The target was a SecDF P1 head subdomain domain-containing protein from Verrucomicrobiota.

Target sequence: MKIRFHAFNTYFLCVLLASVADTAIALEETGKPAAAVASDKPADKPDDKAAAKKKKSRKKVVSTVRVHLEATRDGTDRIVTVQVLRSSPISVSVDREPVVTEAYLADAKVVSTIGGPEIELQFNSMGRTLLENSTAANRGRRLVIYSDFDKEHRWLAAPVITRLISDGVLRFTPDATPAEMERIVDGLLTIAEIKKKADKF

Starting minibinder sequence: SDEDEELLERYFEIQARHVQDSYGFRRVLKSGDPAALERYKARYARQYGPLTGELLMAYLEERYPEAFERARRRQQ

Co-folded model of the target and the binder:
């Protein structure tokens, strides 16, 4: 067989088509009644939703995120030195093996803060444990955050561990423009959704 | 959909680079221990789900067969 990649694609496509055939009607998102409490007005614009549904969206992308722990060189190739912050680079030696990745991600978003936009990652229960274990023992060291996004890859941030992270929430100011932050987050959510659809069998 | 397949293939390409360069995967292949390789595959399937994990591992082996062959030869 000359085209193993094409054979893999054909097999994968067949599996994906089988998973799409399972259309449960229980996808009713029960609305969140926001009566009298929230400043959120109900968006009752069916025409707007219908138009957006028919409109071609921006090309989707995929992203990864990898959280590495700062480490002392030990003479092996497990510890590597990387550069973070393109405008004012700092050198940090990290464990090549990440503590957590997007595989453990439950949610991601861009948040507005008084210091500007940040990325917030919410990890699932397994990722929460991994992050807690790392931050419990390594105060004063950096978490060094790497992402593949669109056609780029970058070391985004190296925040210092100042306290235990036990809630699985990691927030940081990335070395990225606001548009890049949105692409990173959108790509993380996109791949999580695709993997979830593929694994429903 | 065709778009979902294209996006997943791009994700597999990214993951294949990371796994090929990973310290843990290189140690498993260097060991030549089939049980260690099976444990790695099982862990990978737990991370990504059973179907996606198996597809990604099959993609990795097809894309980087030399790494798998080197480990197998060291067993002999």
């Amino acid at each position: 067989m000359k085209i193993r990649f094409h054979a893999f694609n054909t097999y994968f496509l067949c599996v994906l088509l089988a998973s799409v055939a399972d259309t449960a009607i229980a996808l009713e998102e029960t609305g969140k009644p926001a009566a009298a409490v929230a400043s959120d007005k109900p968006a009752d614009k069916p025409d707007d939703k219908a138009a957006a549904k028919k409109k071609k969206s921006r090309k989707k992308v995929v992203s990864t995120v990898r959280v590495h722990l700062e480490a002392t060189r030990d003479g092996t190739d497990r510890i590597v030195t990387v550069q973070v912050l393109r405008s004012s680079p700092i050198s940090v030696s990290v464990d090549r093996e990440p503590v957590v990745t997007e595989a453990y991600l439950a949610d991601a978003k861009v948040v507005s803060t008084i210091g500007g936009p940040e990325i917030e990652l919410q990890f699932n229960s397994m990722g929460r444990t991994l992050l807690e274990n790392s931050t419990a023992a390594n105060r004063g060291r950096r978490l060094v955050i790497y992402s593949d996004f669109d056609k780029e890859h970058r070391w985004l941030a190296a925040p210092v561990i100042t306290r235990l992270i036990s809630d699985g929430v990691l927030r940081f100011t990335p070395d990225a423009t606001p548009a890049e932050m949105e692409r990173i987050v959108d790509g993380l959510l996109t791949i999580a959704e695709i993997k979830k659809k593929a694994d429903k069998f | 959909s065709d778009e979902d397949e294209e996006l997943l293939e791009r994700y597999f390409e990214i993951q294949a680079r990371h796994v090929q360069d990973s310290y843990g995967f290189r140690r498993v292949l260097k060991s030549g221990d089939p049980a260690a390789l099976e444990r790695y595959k099982a862990r990978y399937a737990r991370q990504y789900g059973p179907l996606t994990g198996e597809l990604l591992m099959a993609y990795l082996e097809e894309r980087y067969p030399e790494a798998f062959e080197r480990a197998r030869r060291r067993q002999q």

Structures and binding changes alike came from a model's assessment of each variant, not from measurement.

The first step put aspartate in place of the binder's Gln15 and tyrosine in place of His18. From helix 1, these had hydrogen-bonded to target Glu102 and Asp148, respectively. Predicted binding was reduced. The binder shifted and both bonds disappeared. Asp15 paired with target Arg66 but sat near Glu102, where like charges probably repelled.

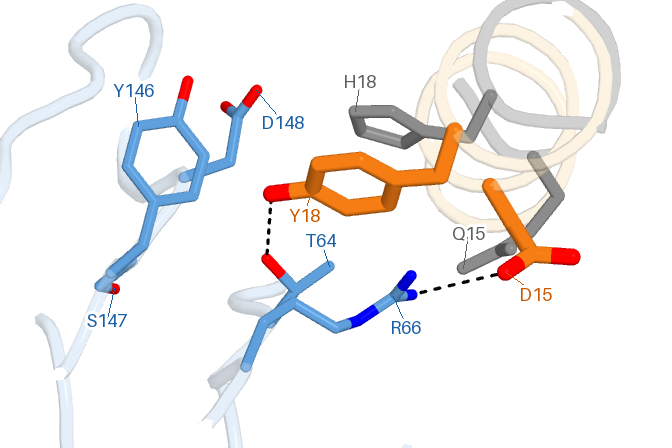
Aspartate in place of Gln15 and tyrosine in place of His18, with old side chains gray, new ones orange, and target residues, including Arg66 and Asp148, blue. Only one of the repeated predictions is pictured each time, with dashes for its possible hydrogen bonds; the text goes by what most predictions agree on, which may be fewer bonds.

Next came phenylalanine in place of Glu5, which had no stable partner, and serine in place of Gly49, a loop residue grazing target Asp199. Predicted binding was essentially unchanged, so the starting design remained the baseline. Phe5 met target Phe8, Asn9 and Phe12, and Ser49 hydrogen-bonded to Asp199. Binder Tyr11 lost target Lys195, perhaps offsetting those gains.

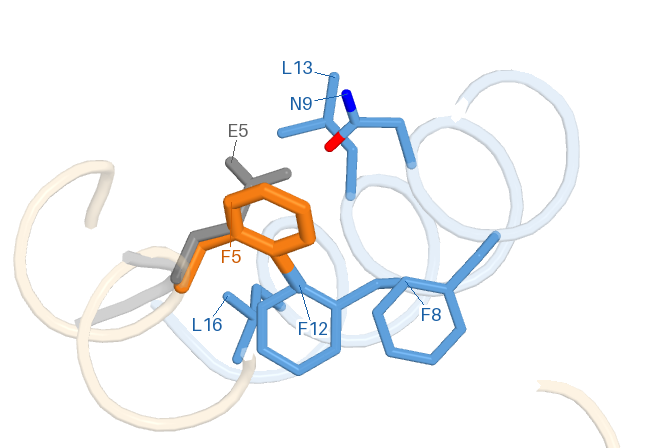
Phenylalanine in place of Glu5, near target Phe8, Asn9 and Phe12.

The third step put arginine in place of Glu9, Glu13 and Glu62, none steadily engaged, and phenylalanine in place of Thr52, which had hydrogen-bonded to target Asp199. The modelled interface improved, and all four substitutions entered the baseline. In a shifted pose, Arg9 hydrogen-bonded to target Ser19 and Arg13 met Thr23, while Phe52 and Arg62 had no lasting partners. Binder Phe12 and Leu55 gained contact with target Val20 and Leu16. Closer engagement of that largely hydrophobic helix may have helped, though no single substitution could be credited.

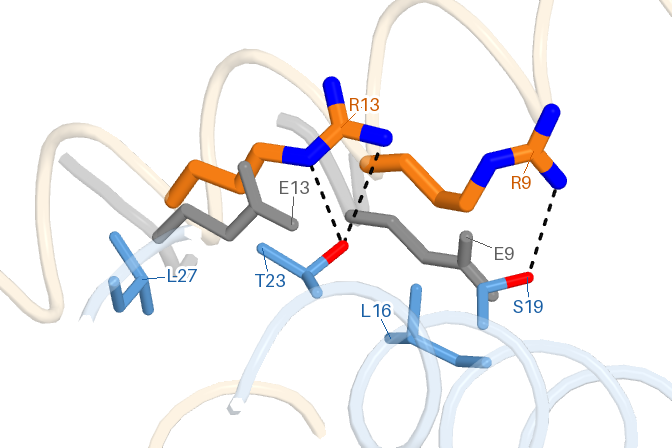
Arginine in place of Glu9 and Glu13, near target Ser19 and Thr23.

Then came asparagine in place of Ser22, which brushed target Glu97, and lysine in place of Leu55, which rested in helix 4 against target Leu13, Leu16 and Leu17. The design ranked far worse. Asn22 made only glancing contacts, Lys55 held none, and the binder moved. A charged side chain probably suited that leucine patch poorly.

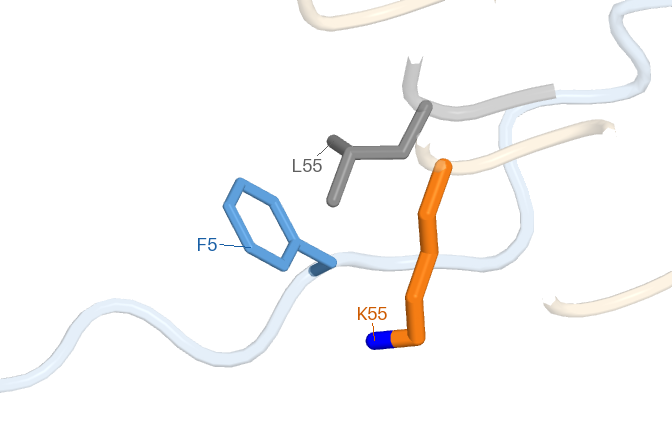
Lysine in place of Leu55, shown with target Phe5.

The fifth step tried glutamate in place of Arg10, which lay near the similarly charged target Lys59, and glutamine in place of the unengaged Arg27. It ranked about the same and was not kept. Glu10 lay against target Val62 and Gln27 stayed free, suggesting that the apparent repulsion had cost little.

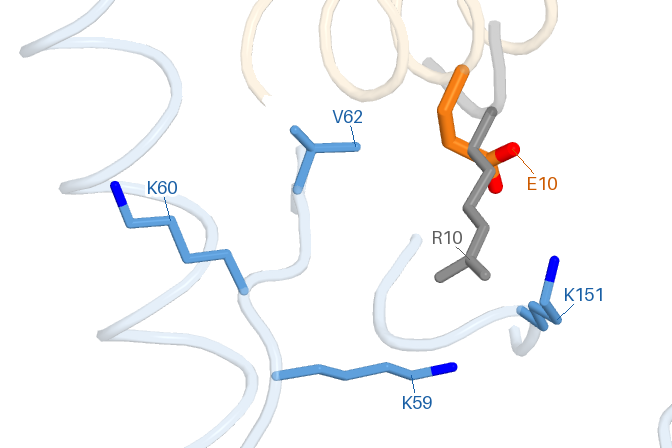
Glutamate in place of Arg10, near target Lys59 and Val62.

The sixth step put alanine in place of Glu3, valine in place of Ser22, isoleucine in place of Leu55 and glutamate in place of Tyr59. On the target, these had respectively touched Lys60, brushed Glu97, covered the leucine patch, and met Val20 and Ala24. The modelled interface deteriorated. As the pose changed, Ala3 lost contact, Val22 reached target Pro98, Ile55 moved to target Phe12, and Glu59 only skimmed target Ser19. Lost hydrophobic packing was a plausible cause.

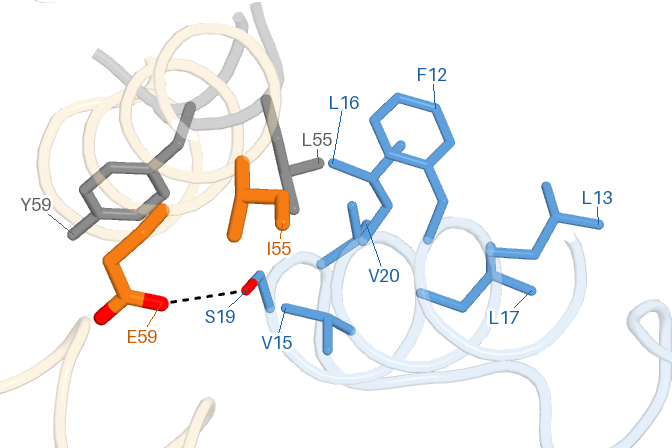
Isoleucine in place of Leu55 and glutamate in place of Tyr59, near target Phe12, Leu16 and Val20.

Next were arginine in place of Leu7 and Tyr59, lysine in place of Gln15, and methionine in place of Arg63. Leu7 had nestled against target Lys60, Val61, Val62 and Ile194; the others had met target Val20 and Ala24, Glu102 and, faintly, Glu28. Predicted binding was sharply reduced. The binder shifted, with Lys15 forming a salt bridge to target Glu102, Arg59 bonding to target Thr23, and Met63 left free. Arg7 brought positive charge beside target Lys60 and hydrophobic side chains, which may have outweighed the new bonds.

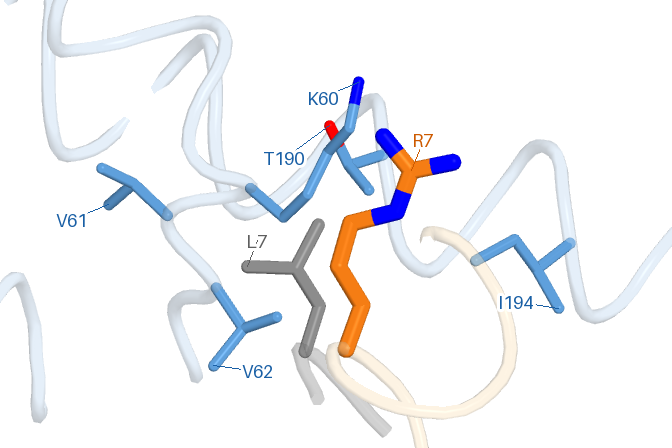
Arginine in place of Leu7, near target Lys60, Val62 and Ile194.

The eighth step combined phenylalanine in place of Arg9, proline in place of Tyr11, lysine in place of Arg13 and histidine in place of Tyr48. The arginines had touched target Ser19 and Thr23, while the tyrosines had supplied packing and hydrogen bonds to target Glu102 and Thr101. This variant ranked far worse. It could not be placed reliably, leaving no contacts to interpret, but proline may have disrupted helix 1.

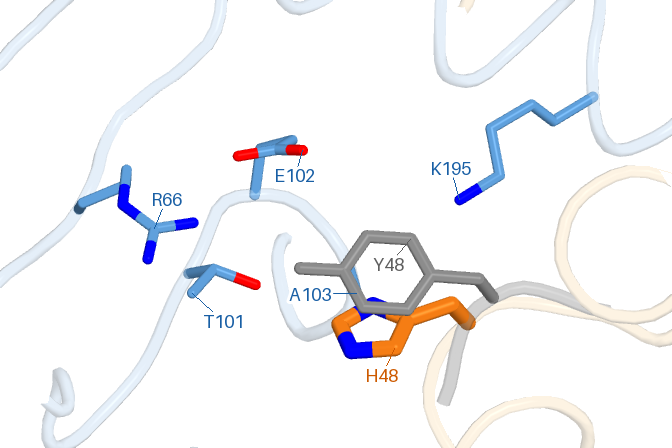
Histidine in place of Tyr48, overlaid on the baseline pose near target Thr101 and Ala103.

The ninth step put alanine in place of Leu7, which lay between target Val62 and Ile194, and arginine in place of Lys30, which lacked a steady partner. The pair was predicted to boost binding and joined the baseline. Ala7 only grazed the leucine's former surroundings, Arg30 brushed target Asp77, and binder Arg10 settled against target Val62. A smaller side chain might have let helix 1 seat better, but the contacts did not clearly explain the gain.

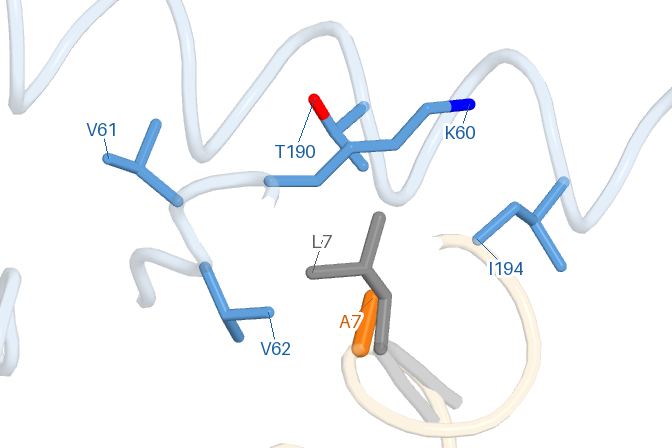
Alanine in place of Leu7, near target Lys60, Val62 and Ile194.

Then came glutamine in place of Arg9, by now only skimming target Val15 and Ser19, and proline in place of Gly24, whose backbone in helix 2 hydrogen-bonded to target Glu97. The modelled interface deteriorated greatly. Gln9 rested on Ser19 and Pro24 on Glu97, but the backbone bond was gone. Proline has no amide hydrogen to donate, which offered a likely explanation.

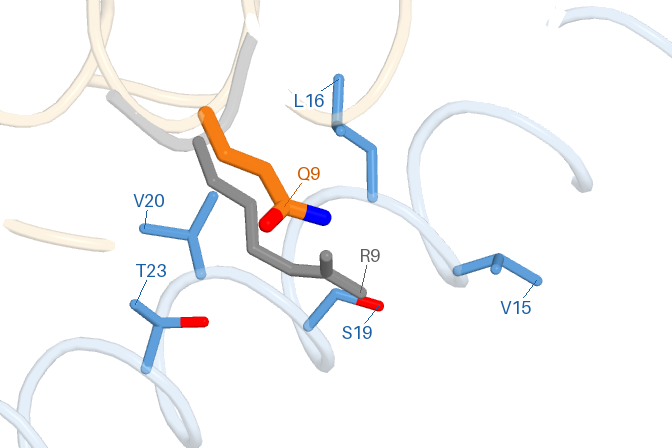
Glutamine in place of Arg9, near target Val15 and Ser19.

The eleventh step again put proline in place of Gly24, now with glutamate in place of Arg10, which touched target Val62 and bonded to the backbone of target Lys60. Predicted binding was greatly reduced. The binder shifted; Glu10 kept Val62, but the bonds to Lys60 and Glu97 vanished. Because an earlier baseline had tolerated Glu10, suspicion fell mainly on proline.

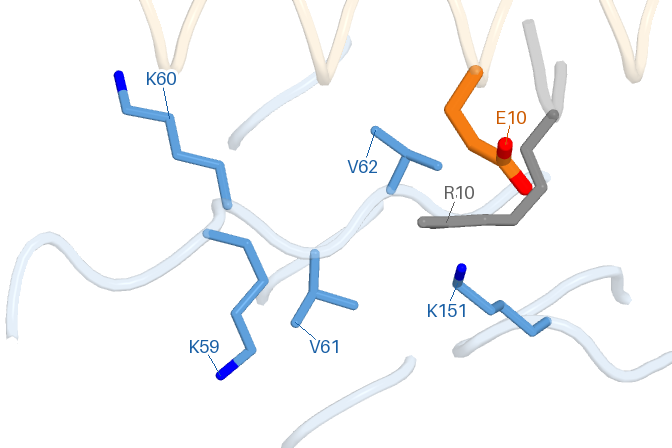
Glutamate in place of Arg10, near target Lys60 and Val62.

The twelfth step paired proline in place of Gly24 with lysine in place of Tyr48, a helix 3 residue that bonded to target Thr101 and leaned on Ala103. It ranked worse. Lys48 scarcely reached Ala103, and binder Gln47 lost target Tyr104. The missing backbone bond to Glu97 was common to every Pro24 variant and probably contributed, although that substitution was never tried alone.

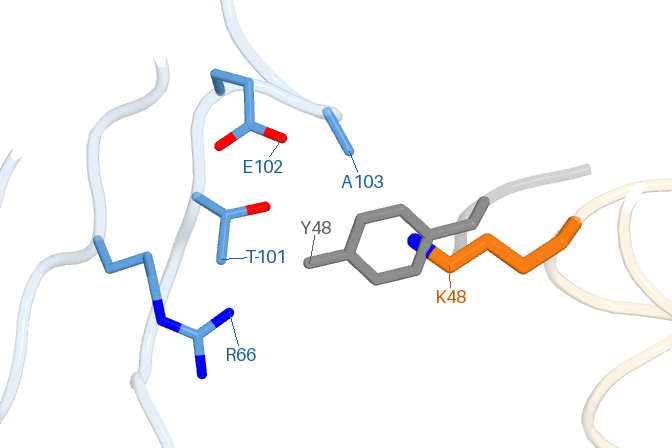
Lysine in place of Tyr48, near target Thr101 and Ala103.

Next came methionine in place of the now unengaged Arg13, tryptophan in place of Tyr23, aspartate in place of Leu51 and valine in place of Leu55. Tyr23 had lain against target Asp77 and Arg78, and the leucines against target Phe12, Leu13 and Leu16. The set was predicted to diminish binding. Met13 stayed free, Trp23 added a hydrogen bond to Asp77, Asp51 bonded to target Asn9, and Val55 moved to target Leu13. The polar gains apparently failed to repay the thinner hydrophobic cover.

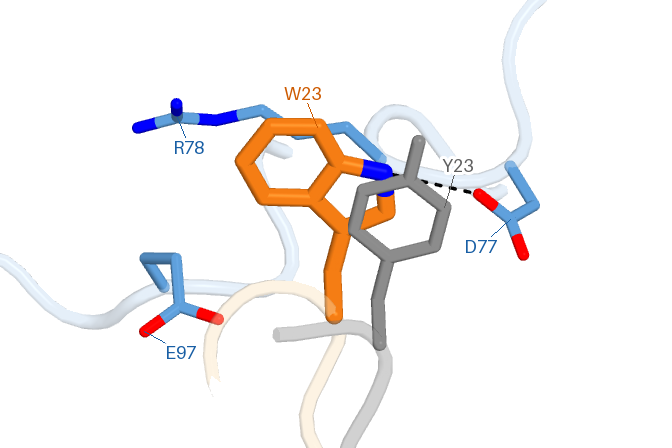
Tryptophan in place of Tyr23, near target Asp77, Arg78 and Glu97.

The fourteenth step put alanine in place of Leu8, tyrosine in place of Arg17, arginine in place of Tyr23 and histidine in place of Arg30. On the target, these had respectively covered Phe12 and Ile194, formed a salt bridge with Asp148, met Asp77 and Arg78, and brushed Asp77. The modelled interface deteriorated severely. In the altered pose, Ala8 hardly reached Ile194, Tyr17 and His30 were unpartnered, and Arg23 faced the positive Arg78. Lost packing, the broken salt bridge and repulsion could each have contributed.

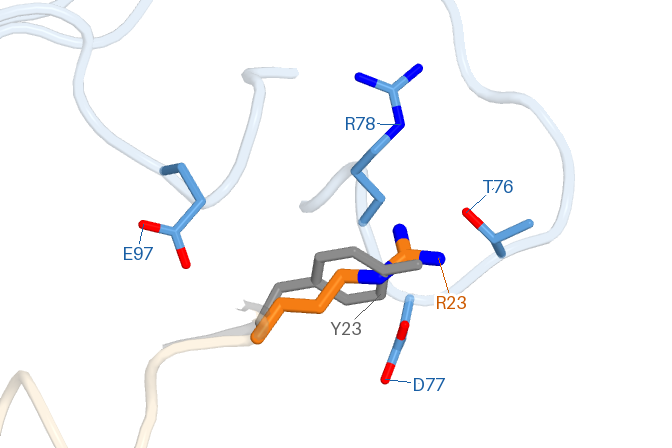
Arginine in place of Tyr23, near target Asp77, Arg78 and Glu97.

The fifteenth step tried tyrosine in place of binder Phe12, serine in place of Gln47, arginine in place of the unengaged Pro50 and isoleucine in place of Leu51. Binder Phe12 had touched target Leu16, Gln47 had both bonded to and leaned on target Tyr104, and Leu51 had covered target Phe12 and Leu13. The design ranked worse. Tyr12 kept Leu16, Ser47 kept only the hydrogen bond, and Arg50 grazed target Asp199 and Phe201. The binder shifted and Ile51 moved to target Ala198, again suggesting a cost to uncovering the hydrophobic helix.

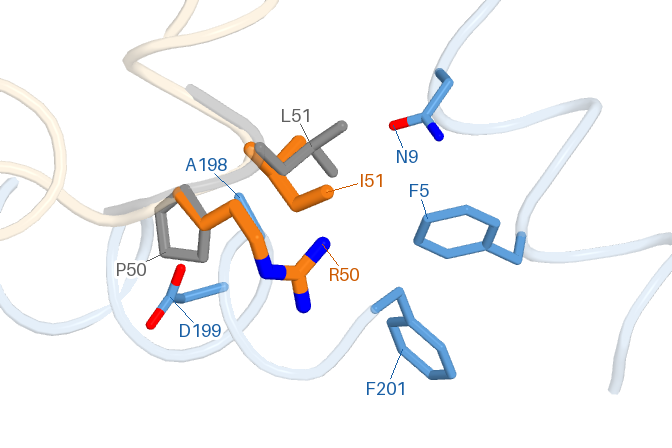
Isoleucine in place of Leu51 and arginine in place of Pro50, near target Ala198, Asp199 and Phe201.

The best design was the baseline from the ninth step, which ranked far better than the start. It carried alanine in place of Leu7, phenylalanine in place of Thr52, and arginine in place of Glu9, Glu13, Lys30 and Glu62.

Final sequence: SDEDEEALRRYFRIQARHVQDSYGFRRVLRSGDPAALERYKARYARQYGPLFGELLMAYLERRYPEAFERARRRQQ

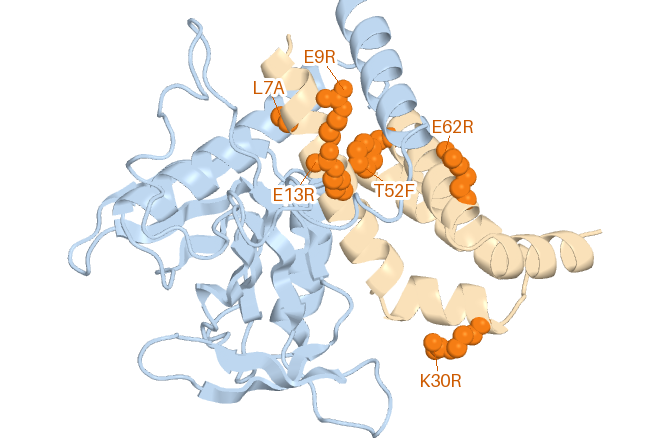
The final complex, with the target pale blue, the binder pale orange, and side chains that differ from the start as orange spheres.

Overall, the predictions favored hydrophobic side chains at binder positions 8, 12, 51 and 55, facing target Phe12, Leu13 and Leu16. They also favored keeping a polar network: binder Tyr11 and Gln15 with target Glu102, Arg17 and His18 with target Asp148, Gln47 with target Tyr104, Tyr48 with target Thr101, and the backbone of Tyr23 and Gly24 with target Glu97. Alanine at 7 and arginines at 9 and 13 were favored within their combinations. Though always from grouped substitutions, the predictions argued against proline at 11 or 24, charges at 7, 15, 51, 55 or 59, and positive charge at 23 beside target Arg78.